The binder covers a surface of solanesyl diphosphate synthase built mostly from helices, with a little loop alongside, where nonpolar side chains mix with acidic and histidine residues. The enzyme comes from Oscillatoriales, and the sequence shown may be a single domain of it. The binder is a nanobody (VHH) of 113 residues.

Target: MSAELAEDLYKYGRNIGLAFQIVDDILDFTGSTESLGKPAASDLKSGNLTAPTLFALAEKPFLETLIDREFAQDGDLEQAIALIQESSGIEKSRELAIHHAQVAVEHIKQLPPSESRQALVELGDYVVSRIY

Starting nanobody: QVQLQESGGGLVQPGGSLRLSCAASGTTSGLNNMGWYRQAPGKERELVASIILGEVLTYAESVEGRFTISRDNVKNTLYLQMNSLKPEDTAMYYCRDFLSGSWGQGTQVTVSS

A model of the two together, with the target as the first chain:
Amino acid sequence: MSAELAEDLYKYGRNIGLAFQIVDDILDFTGSTESLGKPAASDLKSGNLTAPTLFALAEKPFLETLIDREFAQDGDLEQAIALIQESSGIEKSRELAIHHAQVAVEHIKQLPPSESRQALVELGDYVVSRIY
Amino acid sequence: QVQLQESGGGLVQPGGSLRLSCAASGTTSGLNNMGWYRQAPGKERELVASIILGEVLTYAESVEGRFTISRDNVKNTLYLQMNSLKPEDTAMYYCRDFLSGSWGQGTQVTVSS
Repeated sequence: MSAELAEDLYKYGRNIGLAFQIVDDILDFTGSTESLGKPAASDLKSGNLTAPTLFALAEKPFLETLIDREFAQDGDLEQAIALIQESSGIEKSRELAIHHAQVAVEHIKQLPPSESRQALVELGDYVVSRIY
Repeated sequence: QVQLQESGGGLVQPGGSLRLSCAASGTTSGLNNMGWYRQAPGKERELVASIILGEVLTYAESVEGRFTISRDNVKNTLYLQMNSLKPEDTAMYYCRDFLSGSWGQGTQVTVSS
């Protein structure tokens, strides 16, 4: 295997992994089939700031207040989720996940055609399909 | 404890340039989630530019094409390059670390003939 192809495989793995991470972050706020479409907000509850929240913080200053007081007031968590959903945070996160999946597929397409290559291309489509 | 200190402000003529610096200490990340805000007299603080997740750069519409946010992870410093400055850019400029919620003390930029 050439050094160029090995680098393409590495970049596929890195980019597909980032896409998976961002998709999981999005589903924490929008809901998934497993959660029956209800947001779990598990990361927010545990104080872990992920992509949708980070983008939202740049737009929604009151979100910082809710996080800083650890949702101590009735309705704080629900309000924080609403602020994130009102922001562009989820859409910007979706765009970033799609970008990384596309970059991953571009790298794997440098390999010779094979059934394995096709499966890795299809994995890129699958990763982003979970957020539509 | 994240501590942020801005510098590089000053008096400049319209059309001029300044580069603001934000020295960070105590951070546990490589300045991946940072922003520059400004507050003009009598106005609310507004986001001017940001870096999100070390990759996504955002700019307020009023400064797009004129301001550039960047960082130097070796020096642990965030930058704001401000070109083609206008009188309406006059404000106190602050850097912010989104993850810690920390703010700097601010540096004044005054654009006047």

Every structure and effect on binding here is a model's prediction, plausible but not measured. Residues are numbered sequentially along each chain, without an antibody numbering scheme.

At the start, the nanobody's CDR2 sets I52 against target L54 and F55, and V56 against target F55 and L96, while its E55 hydrogen-bonds to target H100. Framework L47 rests on target A58, and R96 in CDR3 forms a salt bridge with target E64. Each candidate is made from the running best and compared with it.

What does G101→K, in the nanobody's CDR3, do to binding?

Predicted affinity rises. The glycine has no lasting contact with the target, whereas the lysine lies against target D68 and forms a salt bridge with it. A long, positive side chain plausibly suits this acidic stretch. Nanobody E55 also gains contact with target L96. The mutation is carried forward.

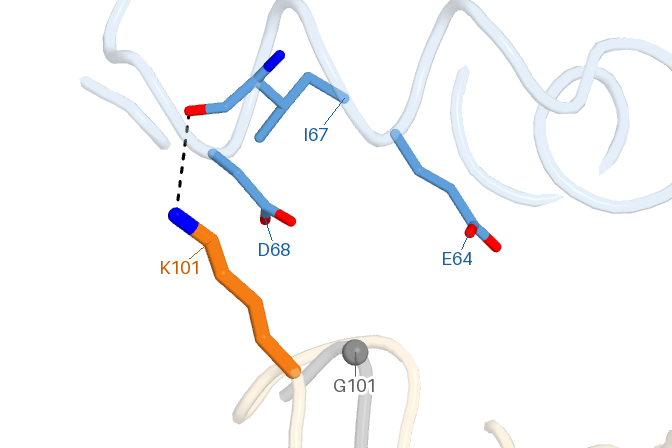
G101→K near target E64, I67 and D68, with the old side chain in gray, the new one in orange and target residues in blue. Throughout, dashed lines are the polar contacts of just the one model drawn; the text goes by what most predictions agree on, which may be fewer bonds.

How does S50→R, in CDR2, fare?

It is predicted to diminish binding sharply. The serine makes no steady target contact, yet with arginine the model cannot place the nanobody reliably. A bulky, charged side chain may simply not fit here, though no contacts are available to confirm that. S50 stays.

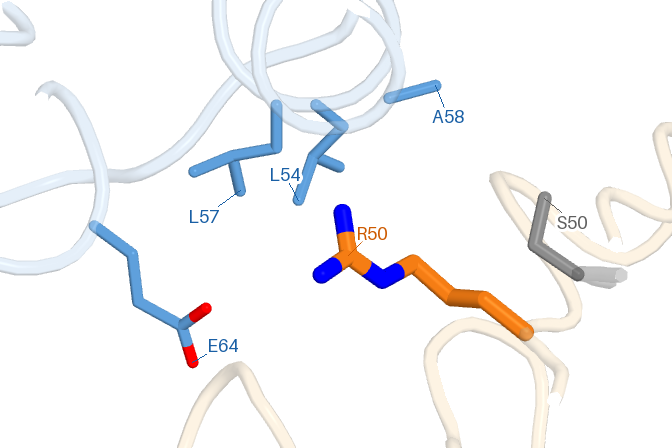
S50→R, shown with target L54, L57, A58 and E64.

What happens when S29→F and N32→E in CDR1 are combined with F98→Y in CDR3?

Together they are predicted to boost binding. Neither CDR1 position engages the target consistently, before or after. At nanobody position 98, phenylalanine only grazes target L49, L54 and L57, while tyrosine settles against them. Better aromatic packing on these leucines is a reasonable explanation, but no mutation is tested alone, so none can claim the gain. All three enter the running best.

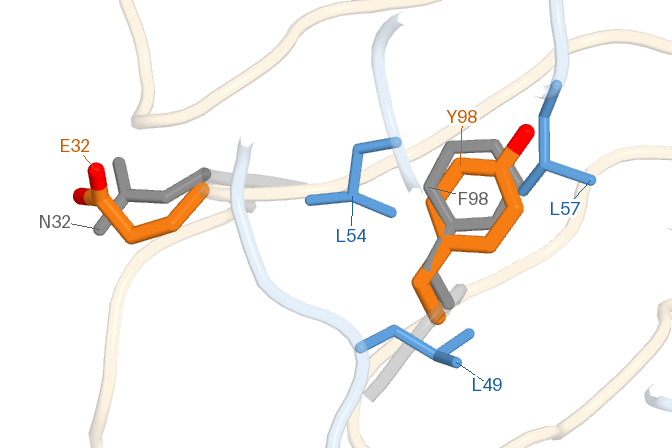
F98→Y and N32→E with target L49, L54 and L57, the old binder laid onto the new pose.

What is the effect of Y98→L in CDR3?

Predicted affinity falls. The leucine keeps contact with target L54 but loses L49 and L57. Although nonpolar, it probably offers too little surface to cover the patch as the ring does. The tyrosine is retained.

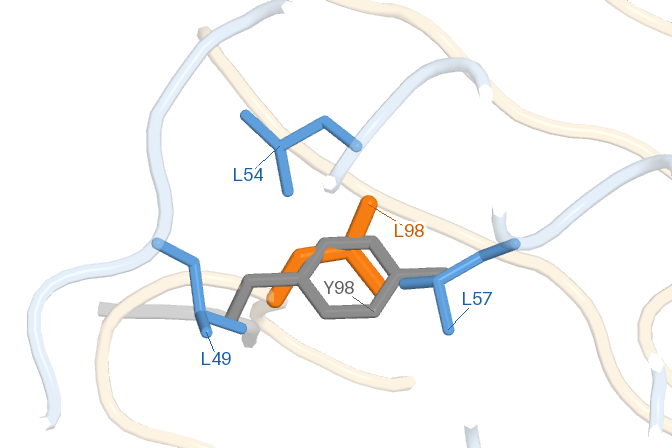
Y98→L beside target L49, L54 and L57.

How does the nanobody respond to N33→T in CDR1, V56→E in CDR2 and R96→L in CDR3?

Predicted affinity drops steeply, and no dependable pose emerges. In the running best, nanobody N33 touches target L54, V56 sits against target F55 and L96, and R96 now forms salt bridges with both target E64 and D68. The candidate puts a charge at a nonpolar site and removes one from an acidic site. Either could be costly, but the effects cannot be separated, and the set is dropped.

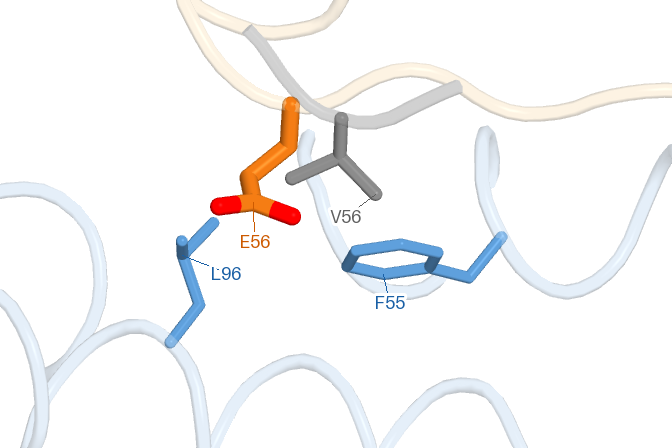
V56→E, shown with target F55 and L96.

Where does K101→T, in CDR3, leave the design?

It is predicted to diminish binding. In the current pose the lysine only brushes target G47, and the threonine has no steady contact at all. So small a change in contacts hardly explains the loss. The lysine's charge may help near the acidic surface even without a fixed partner, and it is kept.

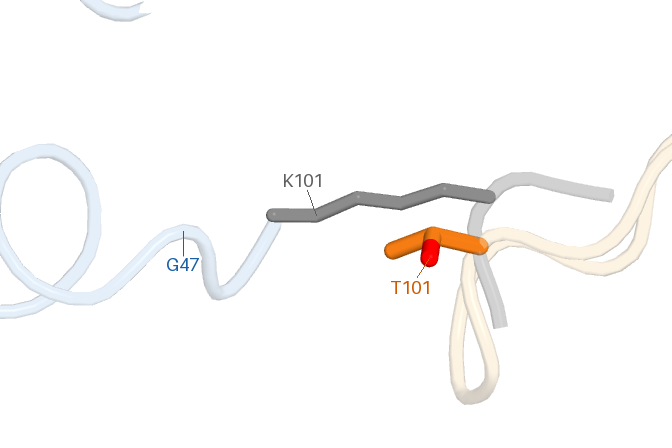
K101→T near target G47.

What comes of combining V56→I in CDR2 with Y98→F and K101→S in CDR3?

Predicted affinity falls a long way, and the model finds no convincing placement. The mutations alter the nanobody side chain facing target F55 and L96, remove the hydroxyl from the ring on target L49, L54 and L57, and take away the charge near target G47. The first two look conservative, but this candidate cannot show which change matters. None is kept.

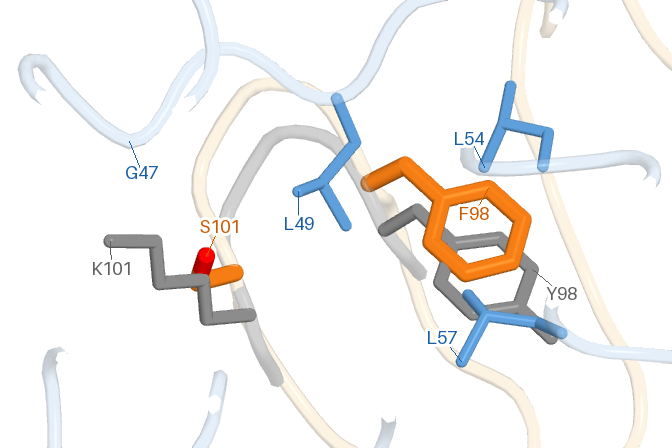
Y98→F and K101→S with target G47, L49, L54 and L57.

How does E55→L, in CDR2, affect binding?

The predicted affinity falls. Leucine still touches target H100 but cannot accept the hydrogen bond that glutamate does. Nanobody I52 gains contact with target A51, and K101 moves closer to target G47, apparently without making up the difference. This suggests that the histidine is better served by a polar partner, and E55 remains.

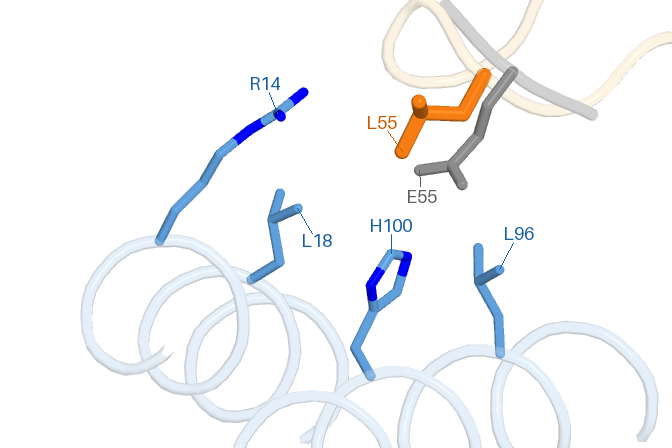
E55→L among target R14, L18, L96 and H100.

What follows from Y98→E in CDR3?

A large fall in predicted affinity follows. Glutamate touches target L54 but gives up L49 and L57, just as leucine does. Its heavier penalty may reflect the cost of holding a charge against nonpolar side chains.

Elsewhere, nanobody N33 loses target L54, and framework Y37 loses a hydrogen bond to target E64. New hydrogen bonds join nanobody E44 to target T65 and nanobody K101 to the backbone of target G47, and nanobody T58 meets target F55. These gains do not rescue the candidate, which is set aside.

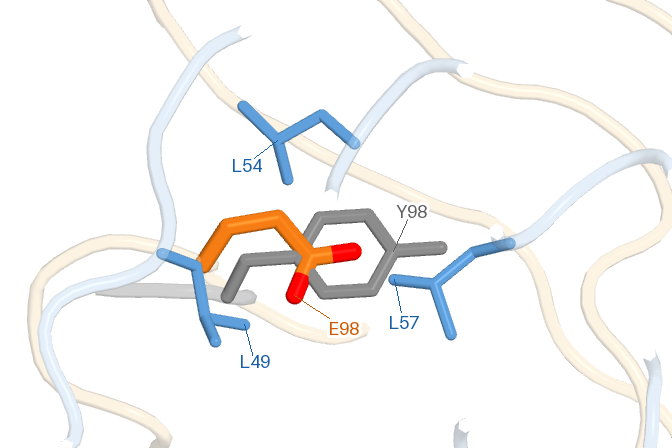
Y98→E beside target L49, L54 and L57.

What does the model make of R96→S in CDR3?

The mutation is predicted to diminish binding greatly. Serine has no stable target contact, so the salt bridges to target E64 and D68 vanish. The pose shifts, and nanobody Y37 loses both its hydrogen bond and its packing with target E64. Nanobody L53 trades target I22 for A51 and L54, while nanobody L99 reaches target L49.

The arginine appears to anchor the pose, which would also fit the earlier loss in the candidate carrying R96→L. It stays in the running best.

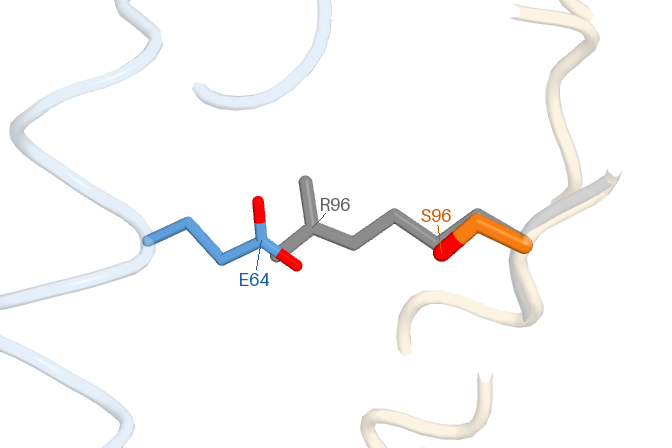
R96→S with target E64, the old binder laid onto the new pose.

How does T58→Y, in CDR2, turn out?

Predicted affinity falls sharply. The threonine makes only glancing contact with target A58, and with tyrosine the model settles on no trustworthy pose. A light contact need not mean spare room, and the ring may be too large for this spot. T58 is kept.

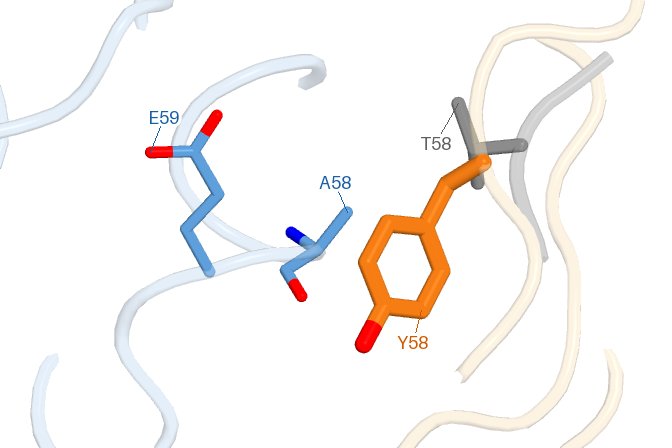
T58→Y with target A58 and E59, the variant laid onto the earlier design's pose.

What does K101→S in CDR3 do on its own?

It is predicted to diminish binding. Like threonine, serine loses the faint contact with target G47 and gains nothing in its place. Both results fit a preference for length or positive charge, although the contacts say little about why. The running best is unchanged.

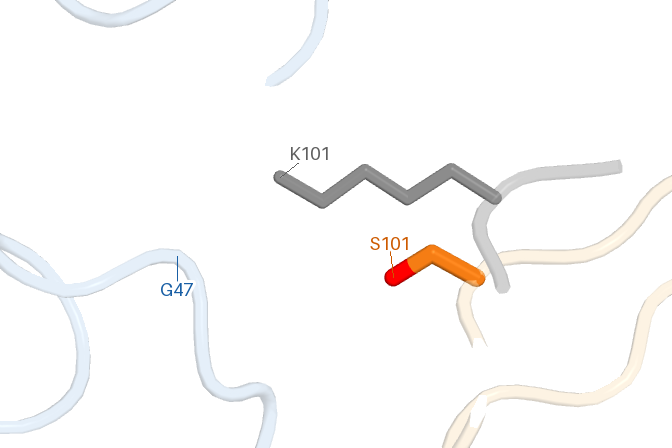
K101→S near target G47.

And what does V56→I in CDR2 do on its own?

Predicted affinity drops substantially. Isoleucine meets target F55 and L96 just as valine does, and nanobody K101 even gains closer contact with target G47, so the contacts do not explain the result. Perhaps the site is too snug for an extra carbon. This mutation and K101→S could account for the earlier loss in their combination with Y98→F, leaving that third mutation's effect unknown. Valine stays.

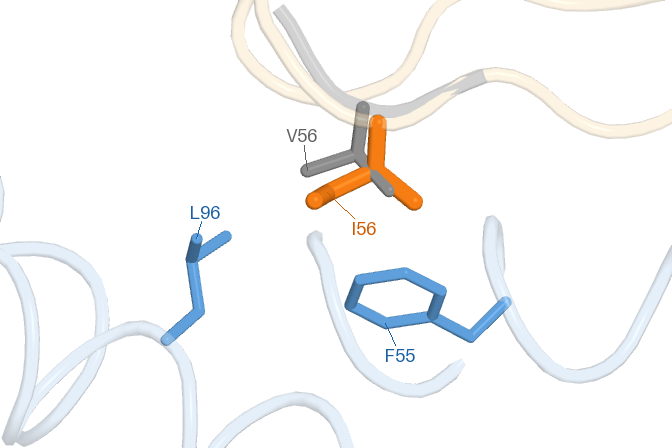
V56→I against target F55 and L96.

What is the result of making I52→F, L53→D and E55→R together in CDR2?

The set is predicted to diminish binding severely, with no reliable pose. It enlarges the nanobody side chain lying on target L54 and F55, puts a charge where leucine meets target I22, and reverses the charge of the partner of target H100. Any of these could disrupt the fit, and none is carried forward.

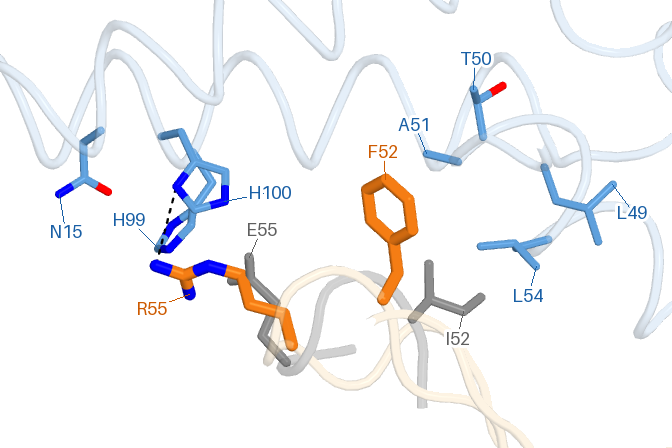
I52→F and E55→R with target N15, L49, T50, A51, L54, H99 and H100.

How does Y98→W, in CDR3, compare with the running best?

Predicted affinity rises. Tryptophan lies against target L54 and L57, and although it leaves target L49, neighbouring nanobody L99 takes up that contact. Nanobody L53 moves from target I22 to A51 and L54. The broad ring and these adjustments probably cover the nonpolar patch better, in keeping with the poorer showing of leucine and glutamate here. The mutation is kept.

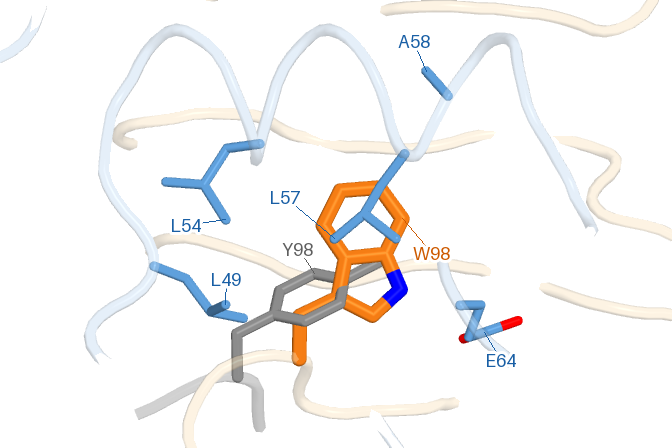
Y98→W with target L49, L54, L57, A58 and E64.

This candidate is the best overall. It carries S29→F, N32→E, F98→W and G101→K relative to the start, with much higher predicted affinity and a confidently modelled interface. Its K101 now hydrogen-bonds to the backbone of target I67 and forms a salt bridge with target E70.

Final nanobody: QVQLQESGGGLVQPGGSLRLSCAASGTTFGLENMGWYRQAPGKERELVASIILGEVLTYAESVEGRFTISRDNVKNTLYLQMNSLKPEDTAMYYCRDWLSKSWGQGTQVTVSS

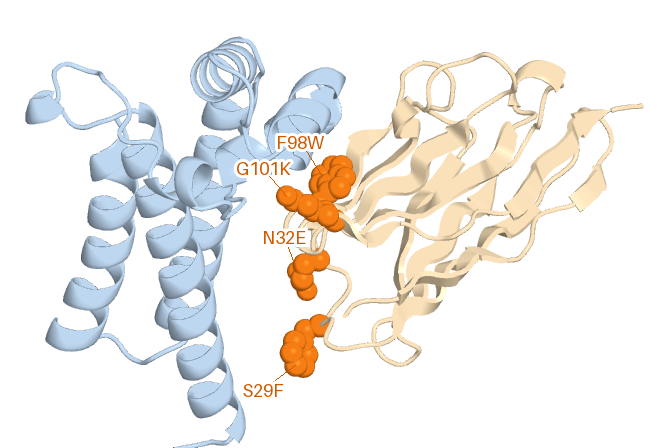
The whole final complex, with the target in pale blue, the binder in pale orange and side chains that differ from the start as orange spheres.

The predictions favor a binder that covers the target's nonpolar patch and complements the polar residues around it. Target L54 and L57 suit a large aromatic at nanobody position 98, with tryptophan the best tried. Nanobody I52, L53, V56 and L99 supply aliphatic cover for the surrounding target L49, A51, F55 and L96, and position 56 prefers valine to isoleucine. The acidic stretch of target E64, D68 and E70 favors long, positive side chains, above all nanobody R96 and also K101, with Y37 adding a hydrogen bond to E64. Target H100 favors a hydrogen-bonding partner such as nanobody E55.

The same predictions argue against bulky replacements for nanobody S50 and T58, a smaller or acidic residue at 98, and short, neutral residues at 96 or 101, even when a mutation brings new contacts elsewhere.